The target is ribosome-binding factor A from Spirochaetota.

Target sequence: MSIREERIKKSIEKEVMNLIVNGSIKDPRVPNLLTITKVTLSKDKHYSHIYITLTGTEQAKELAVKGLNNAKGFIQLNLADKLQLRYTPKIEFRLDKFEDKAELVDELLKQISDELHNGAIKSDE

Starting minibinder sequence: SKDMRLFNWLLYIVAQLALGIVREYFEDPHSKLHKYNIAHAKEVMKMFEKQAKKVEKQAKERGDKKMLKEIKEGKEKYEIAKRVILGLE

The predicted pose of the binder on its target:
Amino acid sequence: MSIREERIKKSIEKEVMNLIVNGSIKDPRVPNLLTITKVTLSKDKHYSHIYITLTGTEQAKELAVKGLNNAKGFIQLNLADKLQLRYTPKIEFRLDKFEDKAELVDELLKQISDELHNGAIKSDE
Amino acid sequence: SKDMRLFNWLLYIVAQLALGIVREYFEDPHSKLHKYNIAHAKEVMKMFEKQAKKVEKQAKERGDKKMLKEIKEGKEKYEIAKRVILGLE
Repeated sequence: MSIREERIKKSIEKEVMNLIVNGSIKDPRVPNLLTITKVTLSKDKHYSHIYITLTGTEQAKELAVKGLNNAKGFIQLNLADKLQLRYTPKIEFRLDKFEDKAELVDELLKQISDELHNGAIKSDE
Repeated sequence: SKDMRLFNWLLYIVAQLALGIVREYFEDPHSKLHKYNIAHAKEVMKMFEKQAKKVEKQAKERGDKKMLKEIKEGKEKYEIAKRVILGLE
């Protein structure tokens, strides 16, 4: 997994969330509160799947995915503008399936610790 | 069990939001995204705490010591994430 690949995934996540937070996605099926849990990038970097979840009924989750995919052309244009990549990956939203995530929590806590450490170092300088 | 999967899923989401909160805090702690992440995390924290009580009651009624240990470990991880969320508010 390359540093460039991880940077692209983080940038996609941040820019999609900014569009949601700013109310730029007008589809009423897209809820106020949702979480991006995973962004994948194909080997050729032409395709990206964006996994989402939210608290609510399975119907609400399915509608949210449909609403986001209905808006993917708009989202794609905004990503292309913001990321200024040679290839902006074609995106598709998918529902993060409900399953046991206990093992992933330890990985997330380690990442949180690392990010706090890096941020604290910058503050001391 | 289905209820333990929800317990672990909610913990996973709280941890995901905590990570996003940390990252955005060091970029722009006053951004709309930071405020959004904090508000969202607080909602999920309420759901986690409710679910934690539910599964703990079930485990005690069943005498399931393995489940109680798993819940205790999950709650400890939750408290780490909670402190981060509230500390960067």

All structures and binding effects described here are computed predictions, and none has been measured.

What happens when E24, on the binder's first helix, becomes methionine? With E24M, predicted affinity is essentially unchanged, and the starting design remains the best design so far. The glutamate forms a salt bridge with target K14, whereas the methionine finds no lasting partner. Binder E27, which also pairs with K14, now lies more closely against that lysine and may make up for the loss.

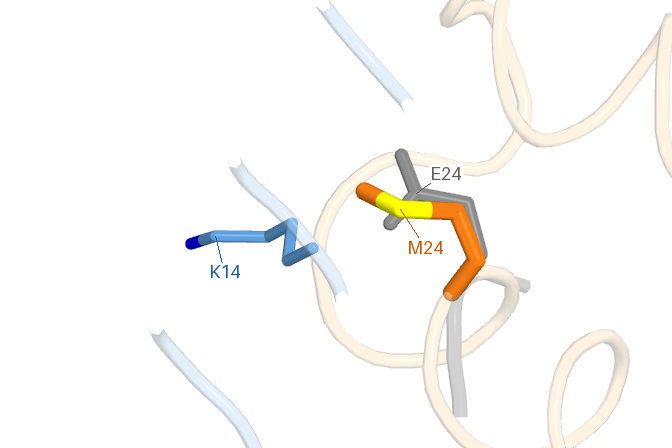
E24M is shown beside target K14, with the old side chain in gray, the new one in orange and the target in blue. Throughout, dashed lines are the polar contacts of just the one model drawn; only those that persist from model to model count as bonds in the text.

How does glutamine do in the same place? E24Q is expected to reduce affinity. Glutamine has nearly the shape of glutamate but no charge, and the salt bridge to target K14 gives way to a glancing contact. Methionine gives up that bridge too, at no apparent cost, so the contacts do not explain why the two substitutions differ.

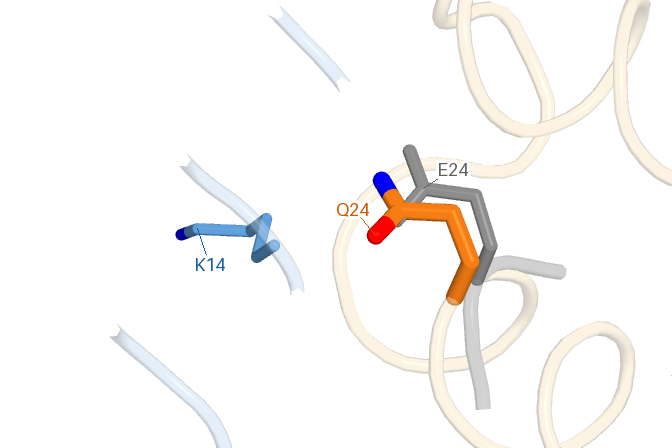
E24Q is shown with target K14.

What does aspartate do in place of L33, on the binder's second helix? The modelled interaction gets much weaker with L33D. The original leucine only grazes target K14, M17, N18 and V21, yet the new design cannot be placed on the target with confidence. Aspartate is charged and a poor helix former, so it may unsettle this part of the binder, though there are no reliable contacts to check that idea against.

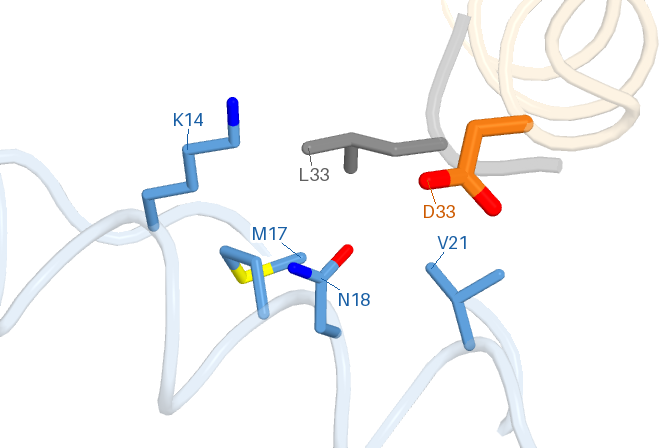
L33D is overlaid on the earlier design's pose, near target K14, M17, N18 and V21.

What if binder L33 becomes tyrosine instead? Predicted affinity is much lower for L33Y. The tyrosine makes a hydrogen bond to target N18 and rests against N18 and V21, engaging the target more than leucine does. Elsewhere, binder R5 and N8 gain contact with target F98, and binder D28 replaces E24 in a salt bridge to target K14. Meanwhile, binder Y12 loses target T37, and binder R23 no longer lies against target K10. One reading is that leucine suits the seating of the helices, which the larger ring disturbs despite its new contacts.

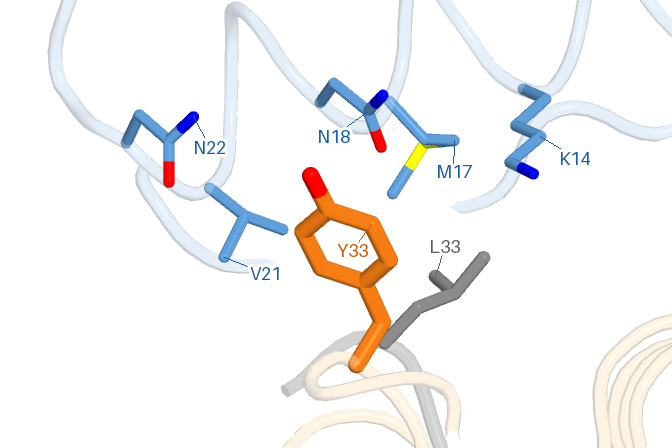
L33Y is shown among target K14, M17, N18, V21 and N22.

How does the design respond to tyrosine at N8, early in the binder's first helix? N8Y is expected to reduce affinity sharply. The asparagine forms a hydrogen bond with target D100, while the tyrosine design has no dependable bound arrangement. A small polar side chain plausibly fits beside this target loop where a bulky ring does not.

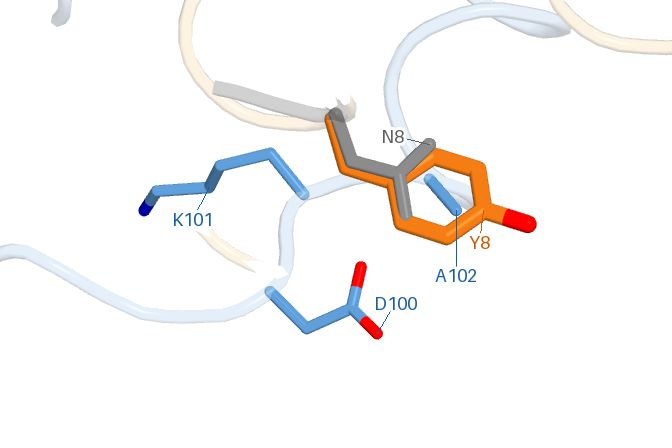
N8Y is superimposed on the earlier design's pose, beside target D100, K101 and A102.

What comes of exchanging Y36, on the binder's second helix, for leucine? Y36L makes the modelled interaction much weaker. The tyrosine nestles against target M17, V21, N32 and L33 and makes hydrogen bonds to the backbone of target N32 and L34. Leucine keeps only V21, and a new contact between binder L33 and that same valine does not compensate. Leucine is hydrophobic, but it appears too short to span this patch, and its side chain cannot form hydrogen bonds.

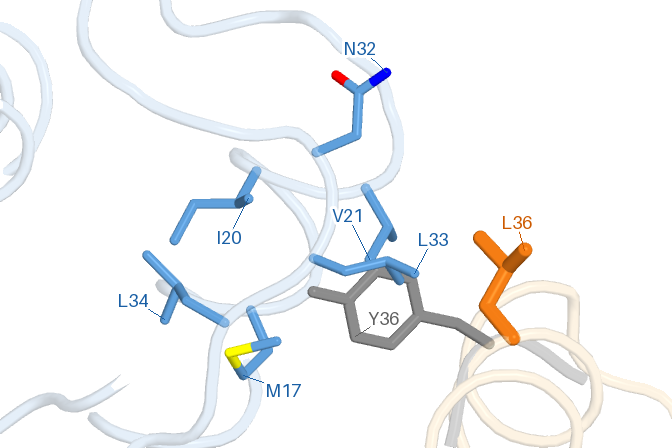
Y36L is shown with target M17, I20, V21, N32, L33 and L34.

What is the effect of tryptophan at E27, on the binder's first helix? Predicted affinity is lower with E27W. The glutamate's salt bridge to target K14 disappears, and the tryptophan makes no consistent contact in return. Binder E24 also loses its bridge to K14, although binder D28 picks one up. The substitution seems to trade a useful charge pair for a large ring with nothing to rest on.

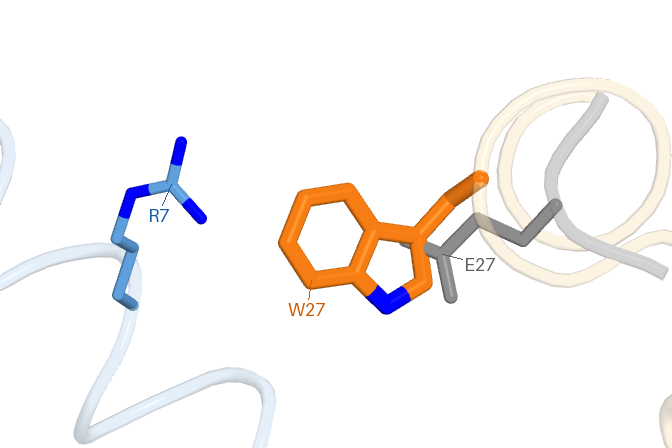
E27W is shown with target R7, the old binder overlaid on the new pose.

How does asparagine fare in place of binder Y36? Y36N is expected to reduce affinity greatly. Like leucine, it retains only the contact with target V21. Its amide can form hydrogen bonds in principle, but those to the backbone of target N32 and L34 are gone. The likely lesson is that a polar group helps only if the side chain carries it far enough to meet a partner.

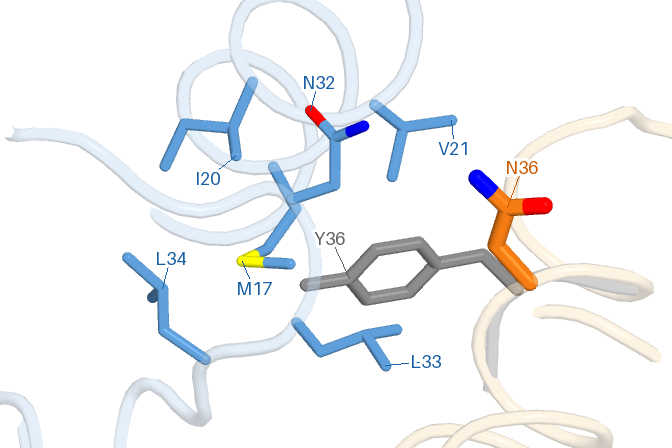
Y36N is shown against target M17, I20, V21, N32, L33 and L34.

What happens if Y12, on the binder's first helix, becomes valine? The modelled interaction is far weaker for Y12V. Tyrosine lies across target T37, K101, L104 and L108, reaching both a strand and a helix. Valine still meets K101 and L104 but loses T37 and L108, which suggests that it leaves much of this space unfilled.

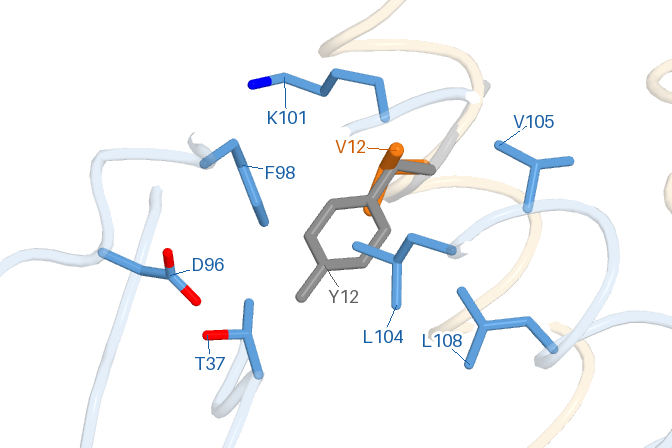
Y12V is shown among target T37, D96, F98, K101, L104, V105 and L108.

What about alanine at binder Q16, one turn further along that helix? Q16A leaves predicted affinity about where it was, and the substitution is not carried forward. Glutamine makes a hydrogen bond to the backbone of target T37 and sits against T37 and L108, while alanine merely brushes these residues and target T35. Its neighbours may offset the loss, since binder Y12 gains contact with target D96 and V105, and binder L17 with target T35.

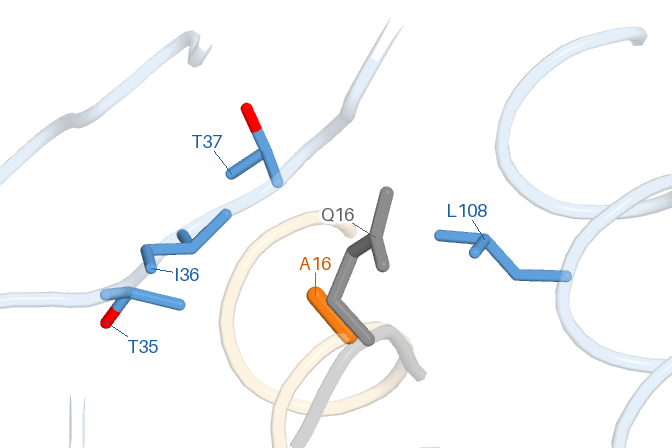
Q16A is shown beside target T35, I36, T37 and L108.

What follows when H40, on the binder's second helix, becomes asparagine? Predicted affinity is much lower with H40N. The histidine ring rests on target L33, L34 and T35. Asparagine replaces that packing with hydrogen bonds to T35 and the backbone of L34, and binder L17 also comes into contact with target T35. Coverage by the ring seems to be worth more here, perhaps because polar groups must give up bonds to water before they can bond to each other.

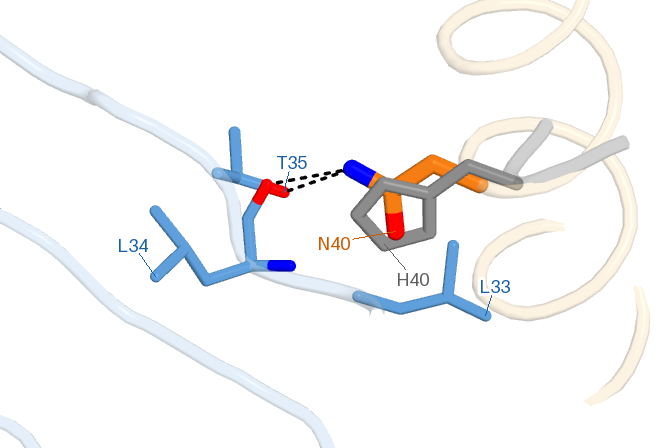
H40N is shown with target L33, L34 and T35.

What does isoleucine do in place of L11, on the binder's first helix? L11I is expected to enhance affinity, and this becomes the best design so far. Both side chains contact target V105, so the visible gain lies elsewhere, with binder W9 now also reaching target L54 and T55. Isoleucine branches closer to the backbone than leucine does, and it may shift the helix enough to seat the tryptophan more fully. The substitution is carried forward.

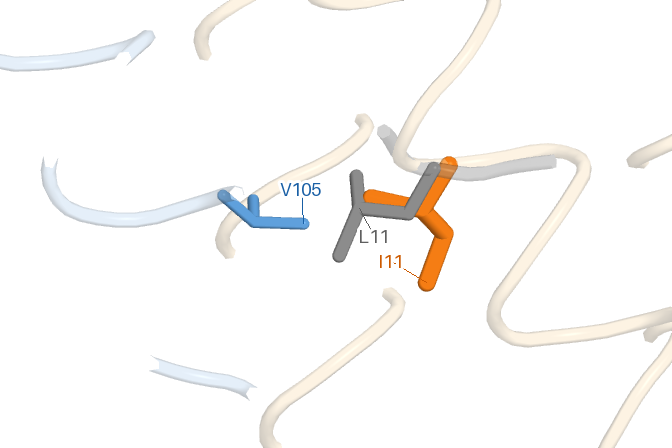
L11I is shown next to target V105.

With I11 in place, how does arginine do at binder Y12? The modelled interaction gets much weaker with Y12R. In the best design so far, the tyrosine contacts target T37, F98, L104 and L108 and forms a hydrogen bond with target D96. Arginine makes a salt bridge to D96 but keeps only L104 as a packing partner. Binder N8 also loses its hydrogen bond to target D100, and binder W9 loses target L54 and T55, although binder L6 gains target F98. Together with the valine result, this suggests that the site needs a broad ring.

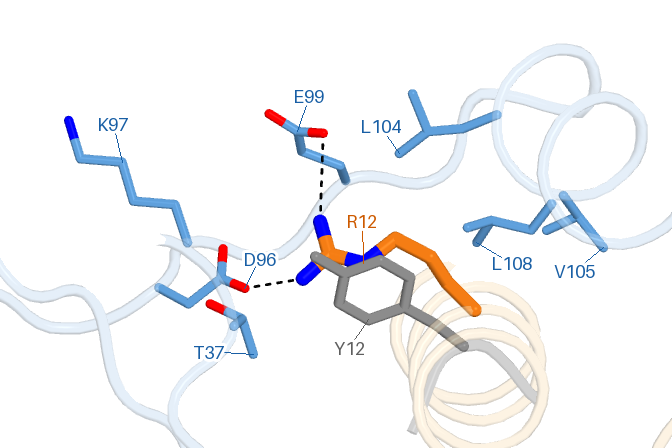
Y12R is shown among target T37, D96, K97, E99, L104, V105 and L108.

What if binder Y36 becomes methionine? Y36M has lower predicted affinity than the best design so far. Methionine touches target V21 and L33 but gives up M17, N32 and the backbone hydrogen bonds. Further away, binder N8 loses contact with target D100, while binder Y12 gains target K101 and V105. The setback is milder than those of leucine and asparagine in the starting design, possibly because the longer, flexible chain covers more of the tyrosine's patch.

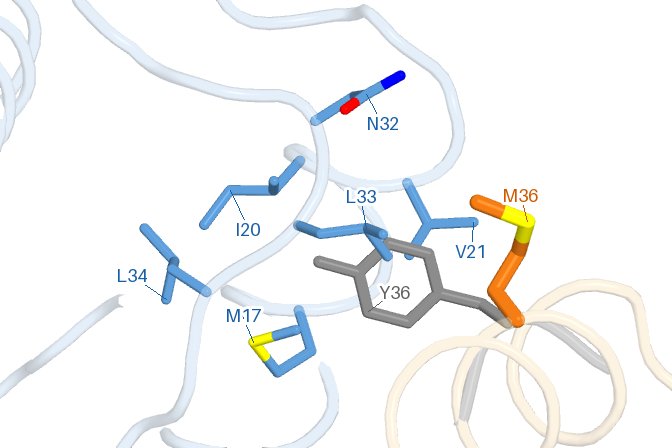
Y36M is shown beside target M17, I20, V21, N32, L33 and L34.

And how does glutamate fare at binder Y36? Y36E is expected to reduce affinity severely. No trustworthy placement on the target emerges, so the new contacts are unknown. A negative charge is probably a poor match for the nonpolar side chains of target M17, V21 and L33, and glutamate lacks the ring that covers them.

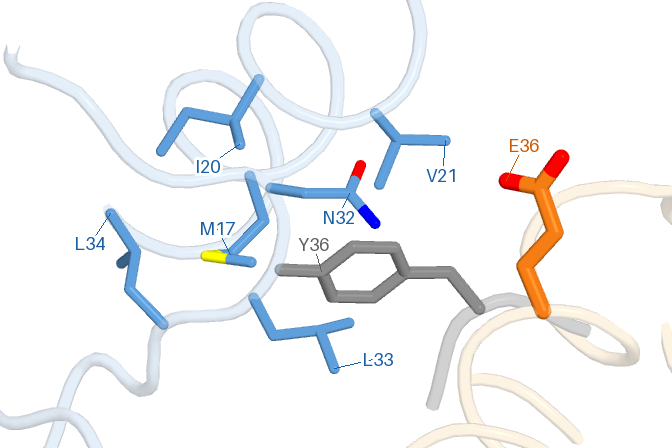
Y36E is overlaid on the earlier design's pose, with target M17, I20, V21, N32, L33 and L34.

What happens when binder Q16 becomes histidine? The modelled interaction gets stronger with Q16H, which joins L11I in the best design so far. Histidine preserves glutamine's hydrogen bond to the backbone of target T37 and its packing against T37 and L108. In addition, binder R5 gains a hydrogen bond to the backbone of target F98, and binder L19 gains contact with target E115. The local partners are unchanged, so they alone do not explain the gain. Since alanine does about as well as glutamine, the benefit may come from how the rigid ring settles the helix more than from the hydrogen bond to T37.

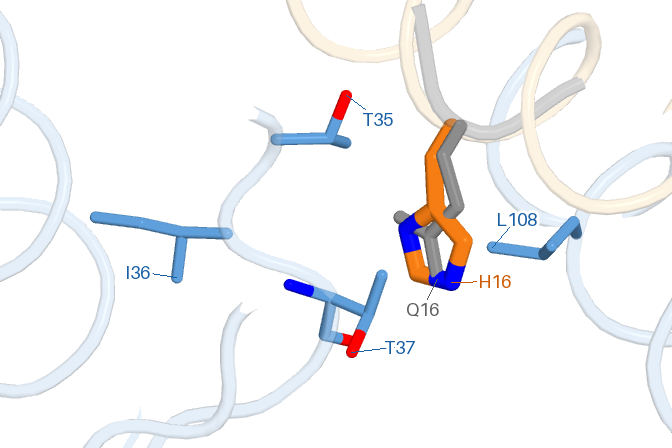
Q16H is shown with target T35, I36, T37 and L108.

The best design overall carries L11I and Q16H. Its predicted affinity is much higher than that of the starting design, and its interface is modelled with confidence.

Final sequence: SKDMRLFNWLIYIVAHLALGIVREYFEDPHSKLHKYNIAHAKEVMKMFEKQAKKVEKQAKERGDKKMLKEIKEGKEKYEIAKRVILGLE

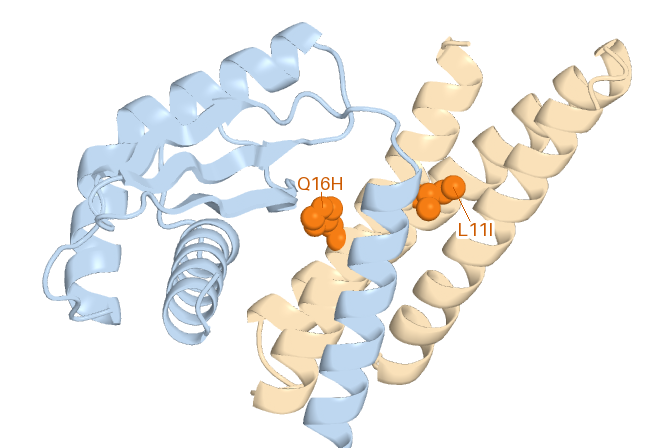
The whole final complex is shown with the target in pale blue, the binder in pale orange and the substituted side chains, I11 and H16, as orange spheres.

For this target, the predictions favor a binder that keeps rings at positions 12, 36 and 40. Binder Y12 covers the surface around target T37, F98, L104 and L108 while bonding to D96. Binder Y36 spans the patch around target M17 and V21 and bonds to the backbone of the nearby loop, against which binder H40 also rests. Every replacement tried at these positions lowers predicted affinity, even those that add a hydrogen bond or a salt bridge.

Along the binder's first helix, the predictions favor isoleucine at 11 against target V105, histidine at 16 against target T37 and L108, and the small polar N8 beside target D100. They also support keeping glutamates near target K14, more clearly at binder position 27 than at 24, and keeping leucine at binder position 33 despite its light contact. In the final model, binder W9 covers target T53 to T55 and F98, and binder L19, V22, F26, I80 and V84 line the target helix from L109 to G119, though no substitution tests their importance. The changes to avoid, on these predictions, are shorter or charged side chains in place of the interface rings, large aromatics at binder positions 8, 27 and 33, and aspartate at binder position 33.